Substitutions in an antibody Fv against a Vibrio acetyltransferase

An arginine on a glycine-rich loop marks the binding site on this Vibrio acetyltransferase. All structures and binding effects here are computed, not measured.

Target: MTNFKHDEDQGRYQVEVAPNQWAHLDYSAQGEVLAITHTFVPDELRGQGCGKVLMETVLKDMEASGKKVKPICSYAVVYLQRQTQWQHLLAN

Starting Fv: VH: QVQLVQSGAEVKKPGASVKVSCKASGYTFTYAEINWVRQATGQGLEWMGWIDLDDGDTGYAQKFQGRVTMTRNTSISTAYMELSSLRSEDTAVYYCARLDLDDFPLSIKYWGQGTTVTVSS VL: QSVLTQPPSVSAAPGQKVTISCSGSSSNIGYFFVSWYQQLPGTAPKLLIYDNNKRPSGIPDRFSGSKSGTSATLGITGLQTGDEADYYCGTWDSSDSPEVVFGGGTKLTVL

Modelled complex:
Amino acid sequence: MTNFKHDEDQGRYQVEVAPNQWAHLDYSAQGEVLAITHTFVPDELRGQGCGKVLMETVLKDMEASGKKVKPICSYAVVYLQRQTQWQHLLAN
Amino acid sequence: QVQLVQSGAEVKKPGASVKVSCKASGYTFTYAEINWVRQATGQGLEWMGWIDLDDGDTGYAQKFQGRVTMTRNTSISTAYMELSSLRSEDTAVYYCARLDLDDFPLSIKYWGQGTTVTVSS
Amino acid sequence: QSVLTQPPSVSAAPGQKVTISCSGSSSNIGYFFVSWYQQLPGTAPKLLIYDNNKRPSGIPDRFSGSKSGTSATLGITGLQTGDEADYYCGTWDSSDSPEVVFGGGTKLTVL
Repeated sequence: MTNFKHDEDQGRYQVEVAPNQWAHLDYSAQGEVLAITHTFVPDELRGQGCGKVLMETVLKDMEASGKKVKPICSYAVVYLQRQTQWQHLLAN
Repeated sequence: QVQLVQSGAEVKKPGASVKVSCKASGYTFTYAEINWVRQATGQGLEWMGWIDLDDGDTGYAQKFQGRVTMTRNTSISTAYMELSSLRSEDTAVYYCARLDLDDFPLSIKYWGQGTTVTVSS
Repeated sequence: QSVLTQPPSVSAAPGQKVTISCSGSSSNIGYFFVSWYQQLPGTAPKLLIYDNNKRPSGIPDRFSGSKSGTSATLGITGLQTGDEADYYCGTWDSSDSPEVVFGGGTKLTVL
């Protein structure tokens, strides 16, 4: 069970990717389409799979909320091109 | 810590196939990719493709489409690269390299020691 | 052929500074973060710089990176004879399907 917080007003997900270690993802809403503009994983956590935990958690919640996704930041572009199980969420 | 140990040197004839193994060790999880990079003598680094260690998905560089197959066996933490229809220009050192999907967008920190493949007639 | 262009060689005396350029396009360096690798003779490449300008643990601060537009630069100060190696830039390229691309490499000679 992955802890996360979703601030719809600011367009931010915060995900606890390790004990007391938080990553975040920013988006801008364009109707039902959420454009992912920024992702952040603490540098000391690099190489531990935390970026996948962030993306899987956020994409699962966006799917459950009936949203479509538009990857803007370079990380999200590569992630969604390579993780084919999420490509059904892509806008357009 | 994370280590990648590759299989030993191979000598092959043109038309044959070669399969190089890359055994990972350490506490790293299957959330990573293994990328394969080769280097002919006196030449630069040439990316061949990747395999996701979790689900086995692959992507190959266009140059190698149809000749390369990447697989893995998660129970023994080992990735494989097989290159078929070998030619003399395939003579190179082949590296496996670990890319974690939480690296923006590319940093390859962990490299195998390299496997020399010689293709000679 | 290399998608990313590096000078084939550079040289400088011990204690001096050298820079190594890496030129790309909007589909690679202009969009994605750049990494740099050092390859000592007979060894595997070693990560020197990631995310354009960050150093992994154990890399001395005399190695630096920067990026501007579609170009990246590796800087090495206080040159030592042990820095004699090949240096490669690397990044993603999204002009077709995403692939990892490397520069052609730069041989650094310390004289």

Binder residues carry HC (heavy chain) or LC (light chain), and unlabelled residues are the target's. Numbering is sequential along each chain. Initially the loop arginine, Arg46, pairs with LC Asp51, while helical Arg82 pairs with HC Glu33.

1. HC Y31G/LC P98F replaces a tyrosine resting on Gly49 and Lys52 and a proline against Gln81. When the pair is modeled, the complex is about as stable as before, and the starting design remains the baseline. The glycine only grazes Gly49, while the phenylalanine keeps the Gln81 contact. The tyrosine may be dispensable, unless opposing effects cancel.

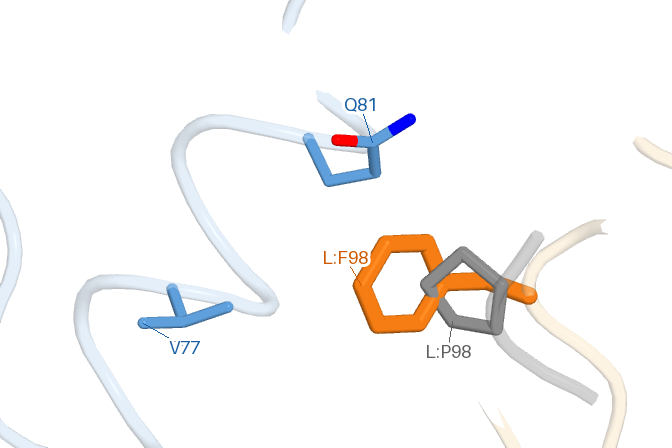
LC P98F with target Val77 and Gln81, showing the old side chain in gray, the new in orange and target residues in blue. Here and below, any dashes link polar atoms that lie close in one sampled model; only those that persist from model to model count as bonds in the text.

2. HC D52N alters a CDR-H2 aspartate hydrogen-bonded to Gln83. We'd expect stronger binding than the baseline's, and the substitution is kept. The asparagine scarcely reaches Gln83, while HC Phe104 gains Gly51. Removing charge from an acidic loop may help, but the contacts offer no clear explanation.

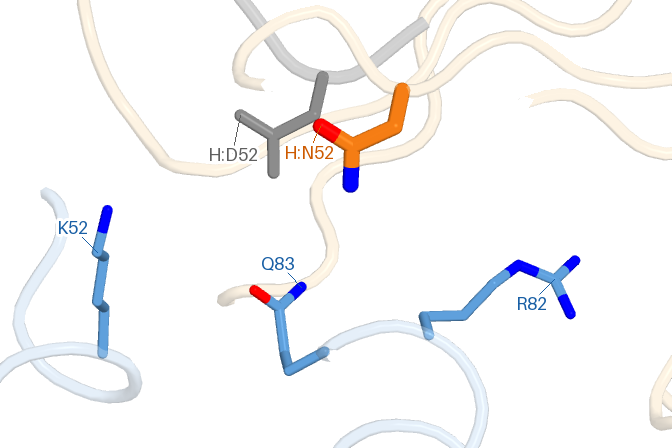
HC D52N with target Lys52, Arg82 and Gln83.

3. LC F32S exchanges a CDR-L1 ring lying against Ser74 and Val78. The predicted interface binds worse, so the baseline stands. Serine makes no lasting contact and is probably too short to cover this helix surface.

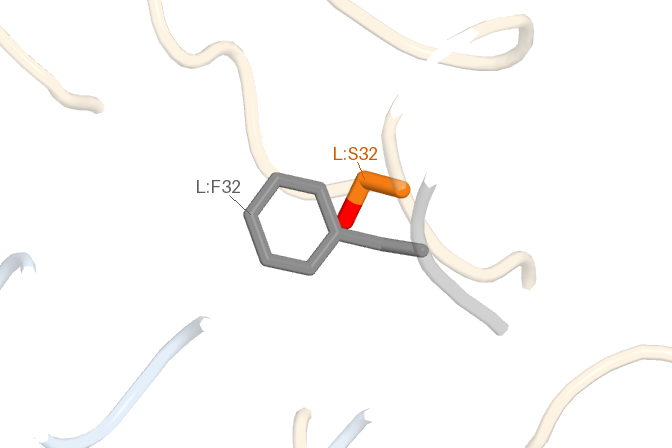
LC F32S, with the old binder overlaid on the new pose.

4. HC D57S/D102P changes an aspartate grazing Thr84 and a CDR-H3 aspartate hydrogen-bonded to the backbone from Gln48 through Lys52. The pair is expected to lower affinity sharply and is dropped. No reliable pose emerges. Proline, rigid and lacking a backbone NH, plausibly fits this stretch badly, though neither substitution is tested alone.

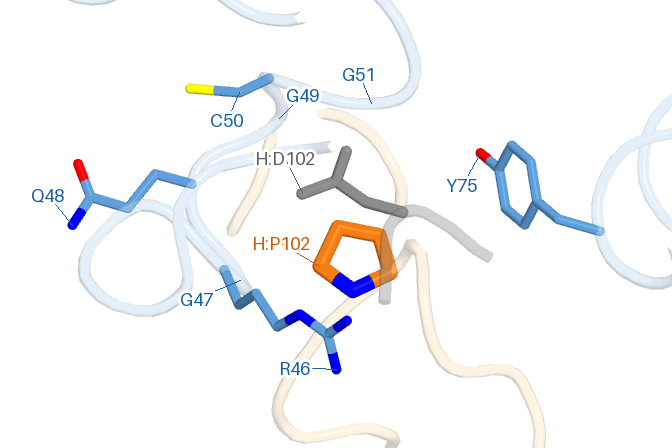
HC D102P overlaid on the earlier pose, with target Arg46 through Gly51 and Tyr75.

5. Today's variant is LC Y31N, at a CDR-L1 tyrosine that hydrogen-bonds to the Ile72 backbone and leans on Ser74 and Val77. Predicted call: reduces binding, baseline unchanged. Asparagine only brushes Ser74 and the pose shifts, suggesting that an amide cannot match the ring's reach.

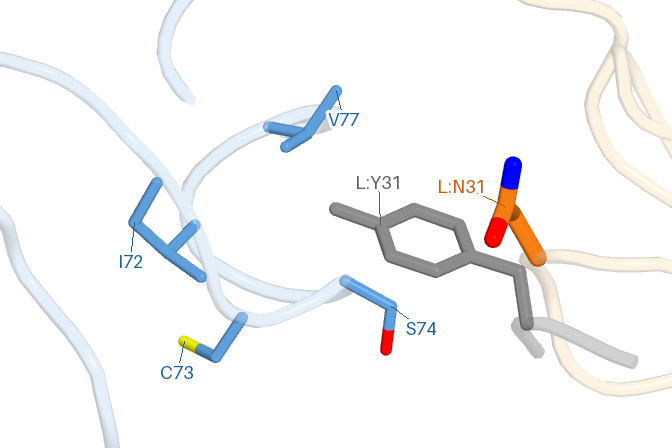
LC Y31N with target Ile72, Cys73, Ser74 and Val77.

6. HC I108L/LC Y31R replaces an isoleucine with no persistent target contact and that same tyrosine at Ile72, Ser74 and Val77. In the model, the complex is greatly destabilized, and neither is kept. The binder cannot be placed reliably. Losing the tyrosine is the likelier cause, given variant 5.

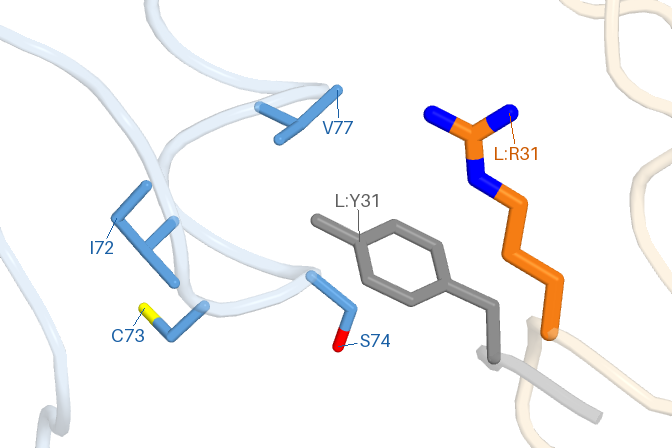
LC Y31R overlaid on the earlier pose, with target Ile72, Ser74 and Val77.

7. HC Y31I/D103S changes a tyrosine now touching Lys52 and hydrogen-bonding to Gln83, plus an aspartate bonded to the Gly47 backbone. We'd expect weaker binding, so the baseline holds. Isoleucine sits against Gln48 and Gly49, and serine merely skims Tyr75. Since variant 1 tolerates losing this tyrosine, the missing Gly47 bond may matter more.

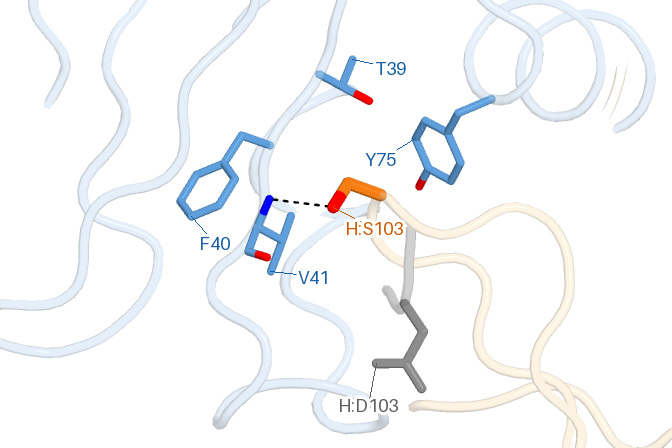
HC D103S with target Thr39, Phe40, Val41 and Tyr75, the old binder overlaid on the new pose.

8. LC Y31S revisits the tyrosine spanning Ile72, Ser74 and Val77. The computed interface binds worse, and the variant is set aside. Serine hardly reaches Ser74, the pose moves, and LC Lys54 loses its salt bridge to Asp43. A hydroxyl apparently needs the ring to carry it to Ile72.

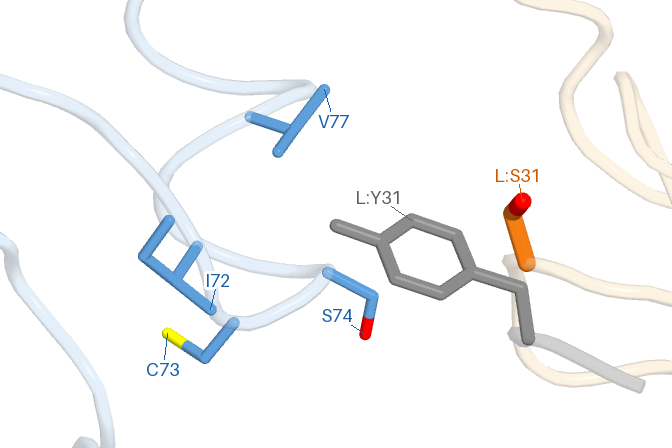
LC Y31S with target Ile72, Cys73, Ser74 and Val77.

9. HC F104L replaces a CDR-H3 phenylalanine nestled among Thr39, Val41, Gly51 and Tyr75, its backbone bonded to Arg46. This is expected to lower affinity and is not kept. Leucine retains Thr39, Val41 and Tyr75, but the pose shifts and the LC salt bridges to Arg46 and Asp43 break. In this background, the ring may help position the binder.

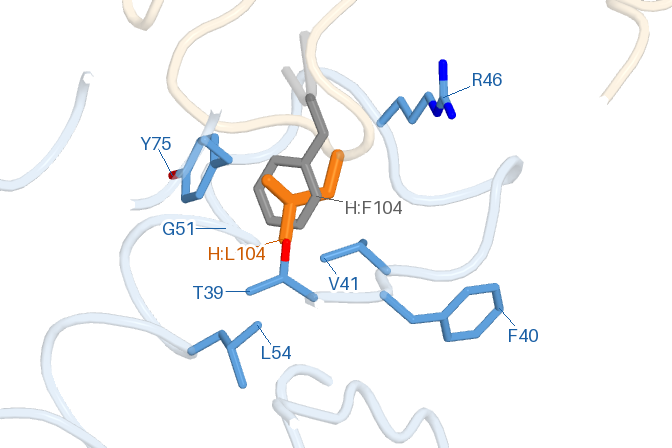
HC F104L with target Thr39, Val41, Arg46, Gly51 and Tyr75.

10. Today brings HC F104N/LC P98D, changing that nestled phenylalanine and the proline against Gln81. Predicted call: reduces binding, baseline unchanged. The aspartate still meets Gln81, but the asparagine only grazes Tyr75. A small polar group probably suits this largely hydrophobic patch poorly, although the added charge could contribute.

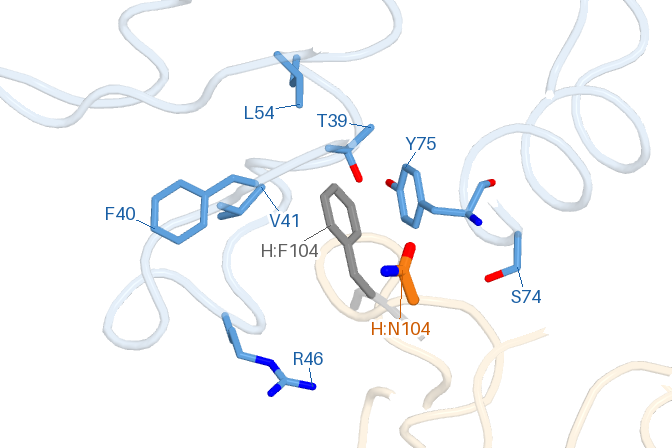
HC F104N with target Thr39, Phe40, Val41 and Tyr75.

11. HC D102G/LC P98L replaces the aspartate bonded to the backbone from Gln48 through Lys52 and the proline on Gln81. When modeled, the complex is stabilized, making this the baseline. Glycine bonds backbone to backbone with Gly51 and Lys52, and leucine covers Val78 as well as Gln81. Closer approach to the helix's start, added hydrophobic contact or both could be responsible.

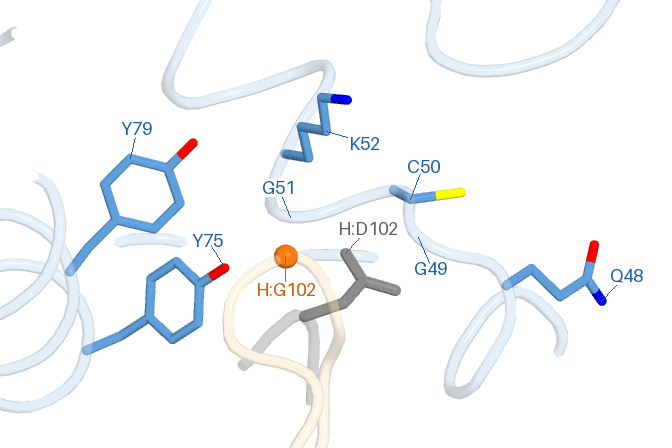
HC D102G with target Gln48 through Lys52, Tyr75 and Tyr79.

12. HC D57N/F104L changes the aspartate grazing Thr84 and the phenylalanine now against Thr39, Val41, Arg46, Gly51 and Tyr75, its backbone bonded to Gly47. We'd expect stronger binding, and both carry forward. Asparagine still grazes Thr84, while leucine contacts Thr39, Phe40, Val41 and Tyr75. The contrast with variant 9 may mean that HC Gly102 lets leucine settle differently, or that removing the aspartate's charge outweighs a cost.

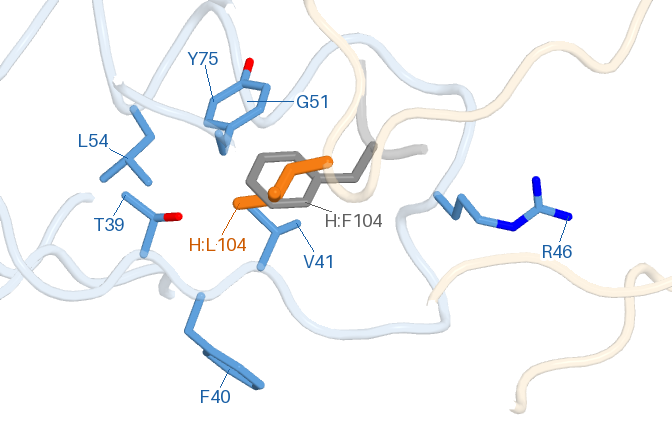
HC F104L with target Thr39, Phe40, Val41, Leu54 and Tyr75.

13. LC W92F alters a CDR-L3 tryptophan touching Val78 and Arg82. The predicted interface binds better, giving a new baseline. Phenylalanine keeps only Val78, but HC Glu33 now presses against Arg82 and LC Phe32 regains Val78. The smaller ring may let its neighbors close in.

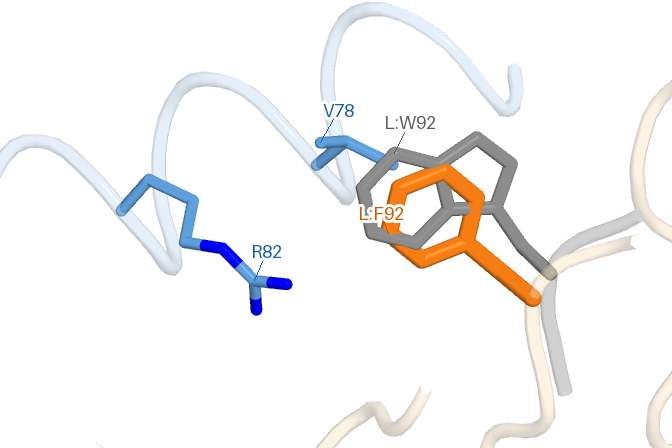
LC W92F with target Val78 and Arg82.

14. LC F33G/S97G replaces a phenylalanine brushing Ser74 and a serine without lasting target contact. The pair is expected to raise affinity and joins the baseline. Neither glycine holds a contact. Arg46 loses its hydrogen bond to LC Tyr50, gains one to the HC Pro105 backbone and meets HC Asp103. The benefit looks indirect, perhaps through loop rearrangement.

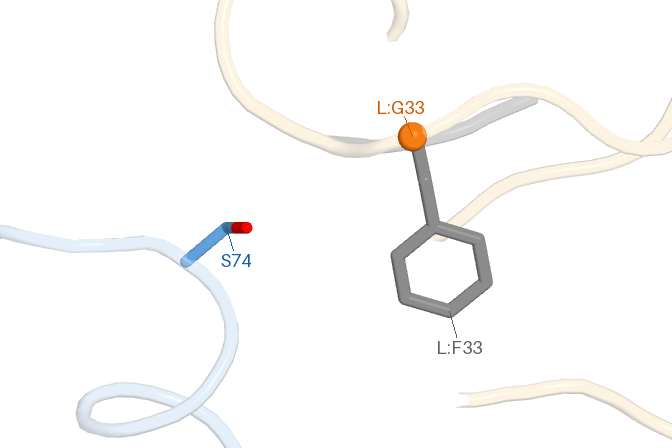
LC F33G with target Ser74.

15. Today's pair is HC D103W/L106F, at an aspartate touching Arg46 and bonded to the Gly47 backbone, and a leucine on Tyr75 and Val78. Predicted call: greatly reduces binding, baseline unchanged. Tryptophan keeps the Gly47 bond, but phenylalanine finds no stable contact. HC Gly102 also loses Lys52, and HC Leu104 loses Thr39 and Phe40. Bulk at either position probably unseats CDR-H3.

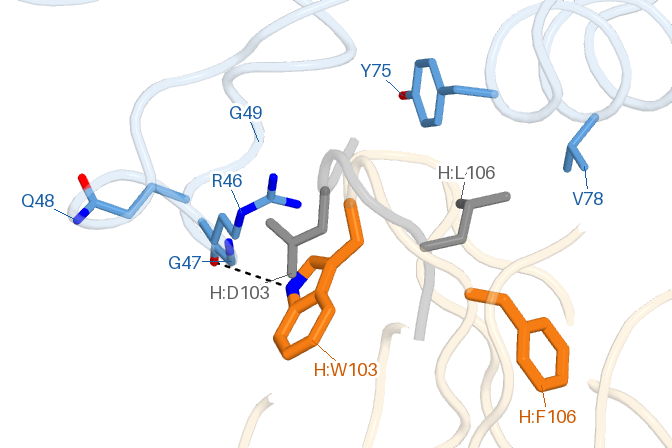
HC D103W/L106F with target Arg46 through Gly49, Tyr75 and Val78.

16. HC G102Y/LC Y50R changes the glycine bonded to the backbone of Cys50, Gly51 and Lys52, and a framework tyrosine against Arg46. The modeled complex is strongly destabilized, so the baseline stays. HC Tyr102 reaches Gly49, Lys52, Tyr79 and Gln83 but keeps a backbone bond only to Gly51, while LC Arg50 puts positive charge beside Arg46. Lost backbone pairing and repulsion are both plausible causes.

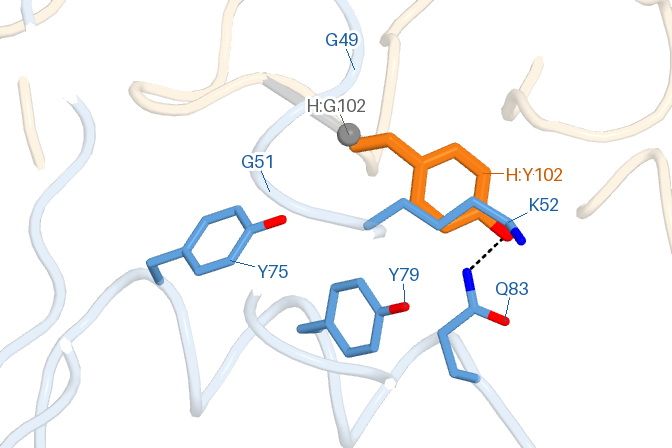
HC G102Y with target Gly49, Gly51, Lys52, Tyr79 and Gln83.

The best design is variant 14, carrying HC D52N/D57N/D102G/F104L and LC F33G/W92F/S97G/P98L. It is predicted to bind far better than the start, with a confidently modeled interface.

Final Fv: VH: QVQLVQSGAEVKKPGASVKVSCKASGYTFTYAEINWVRQATGQGLEWMGWINLDDGNTGYAQKFQGRVTMTRNTSISTAYMELSSLRSEDTAVYYCARLDLGDLPLSIKYWGQGTTVTVSS VL: QSVLTQPPSVSAAPGQKVTISCSGSSSNIGYFGVSWYQQLPGTAPKLLIYDNNKRPSGIPDRFSGSKSGTSATLGITGLQTGDEADYYCGTFDSSDGLEVVFGGGTKLTVL

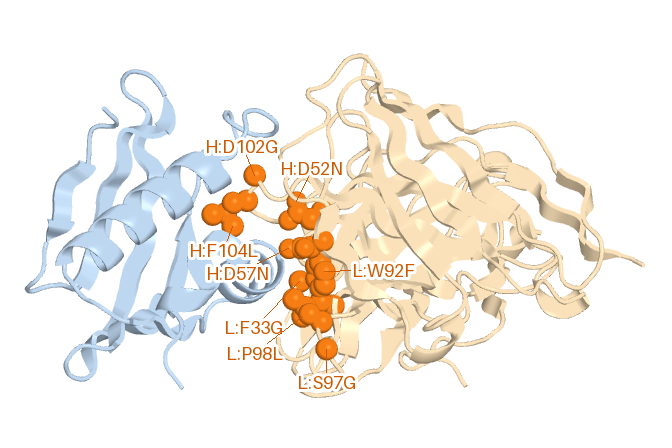
The final complex, with the target pale blue, the binder pale orange and side chains that differ from the start as orange spheres.

The predictions favor a CDR-H3 that fits closely against the target's glycine-rich loop and the following helix. HC Gly102 pairs with the backbone of Cys50 through Lys52, HC Asp103 bonds to Gly47, and HC Leu106 covers Tyr75 and Val78. HC position 104 wants a hydrophobic side chain against Thr39, Val41 and Tyr75, with the choice between leucine and phenylalanine apparently depending on context.

Along the helix bearing Ser74 and Val78, the models favor aromatic LC Tyr31 and LC Phe32, and phenylalanine over tryptophan at LC position 92. HC Glu33 supplies the countercharge to Arg82, while neutral asparagine is preferred over aspartate at HC position 52. HC Asn57, LC Leu98 and the new glycines are supported only in combination. The predictions argue against short polar replacements for the contacting rings of LC Tyr31, LC Phe32 and HC Phe104. On the evidence of paired substitutions, they also disfavor proline or tyrosine at HC position 102, extra bulk at HC positions 103 and 106, and positive charge beside Arg46.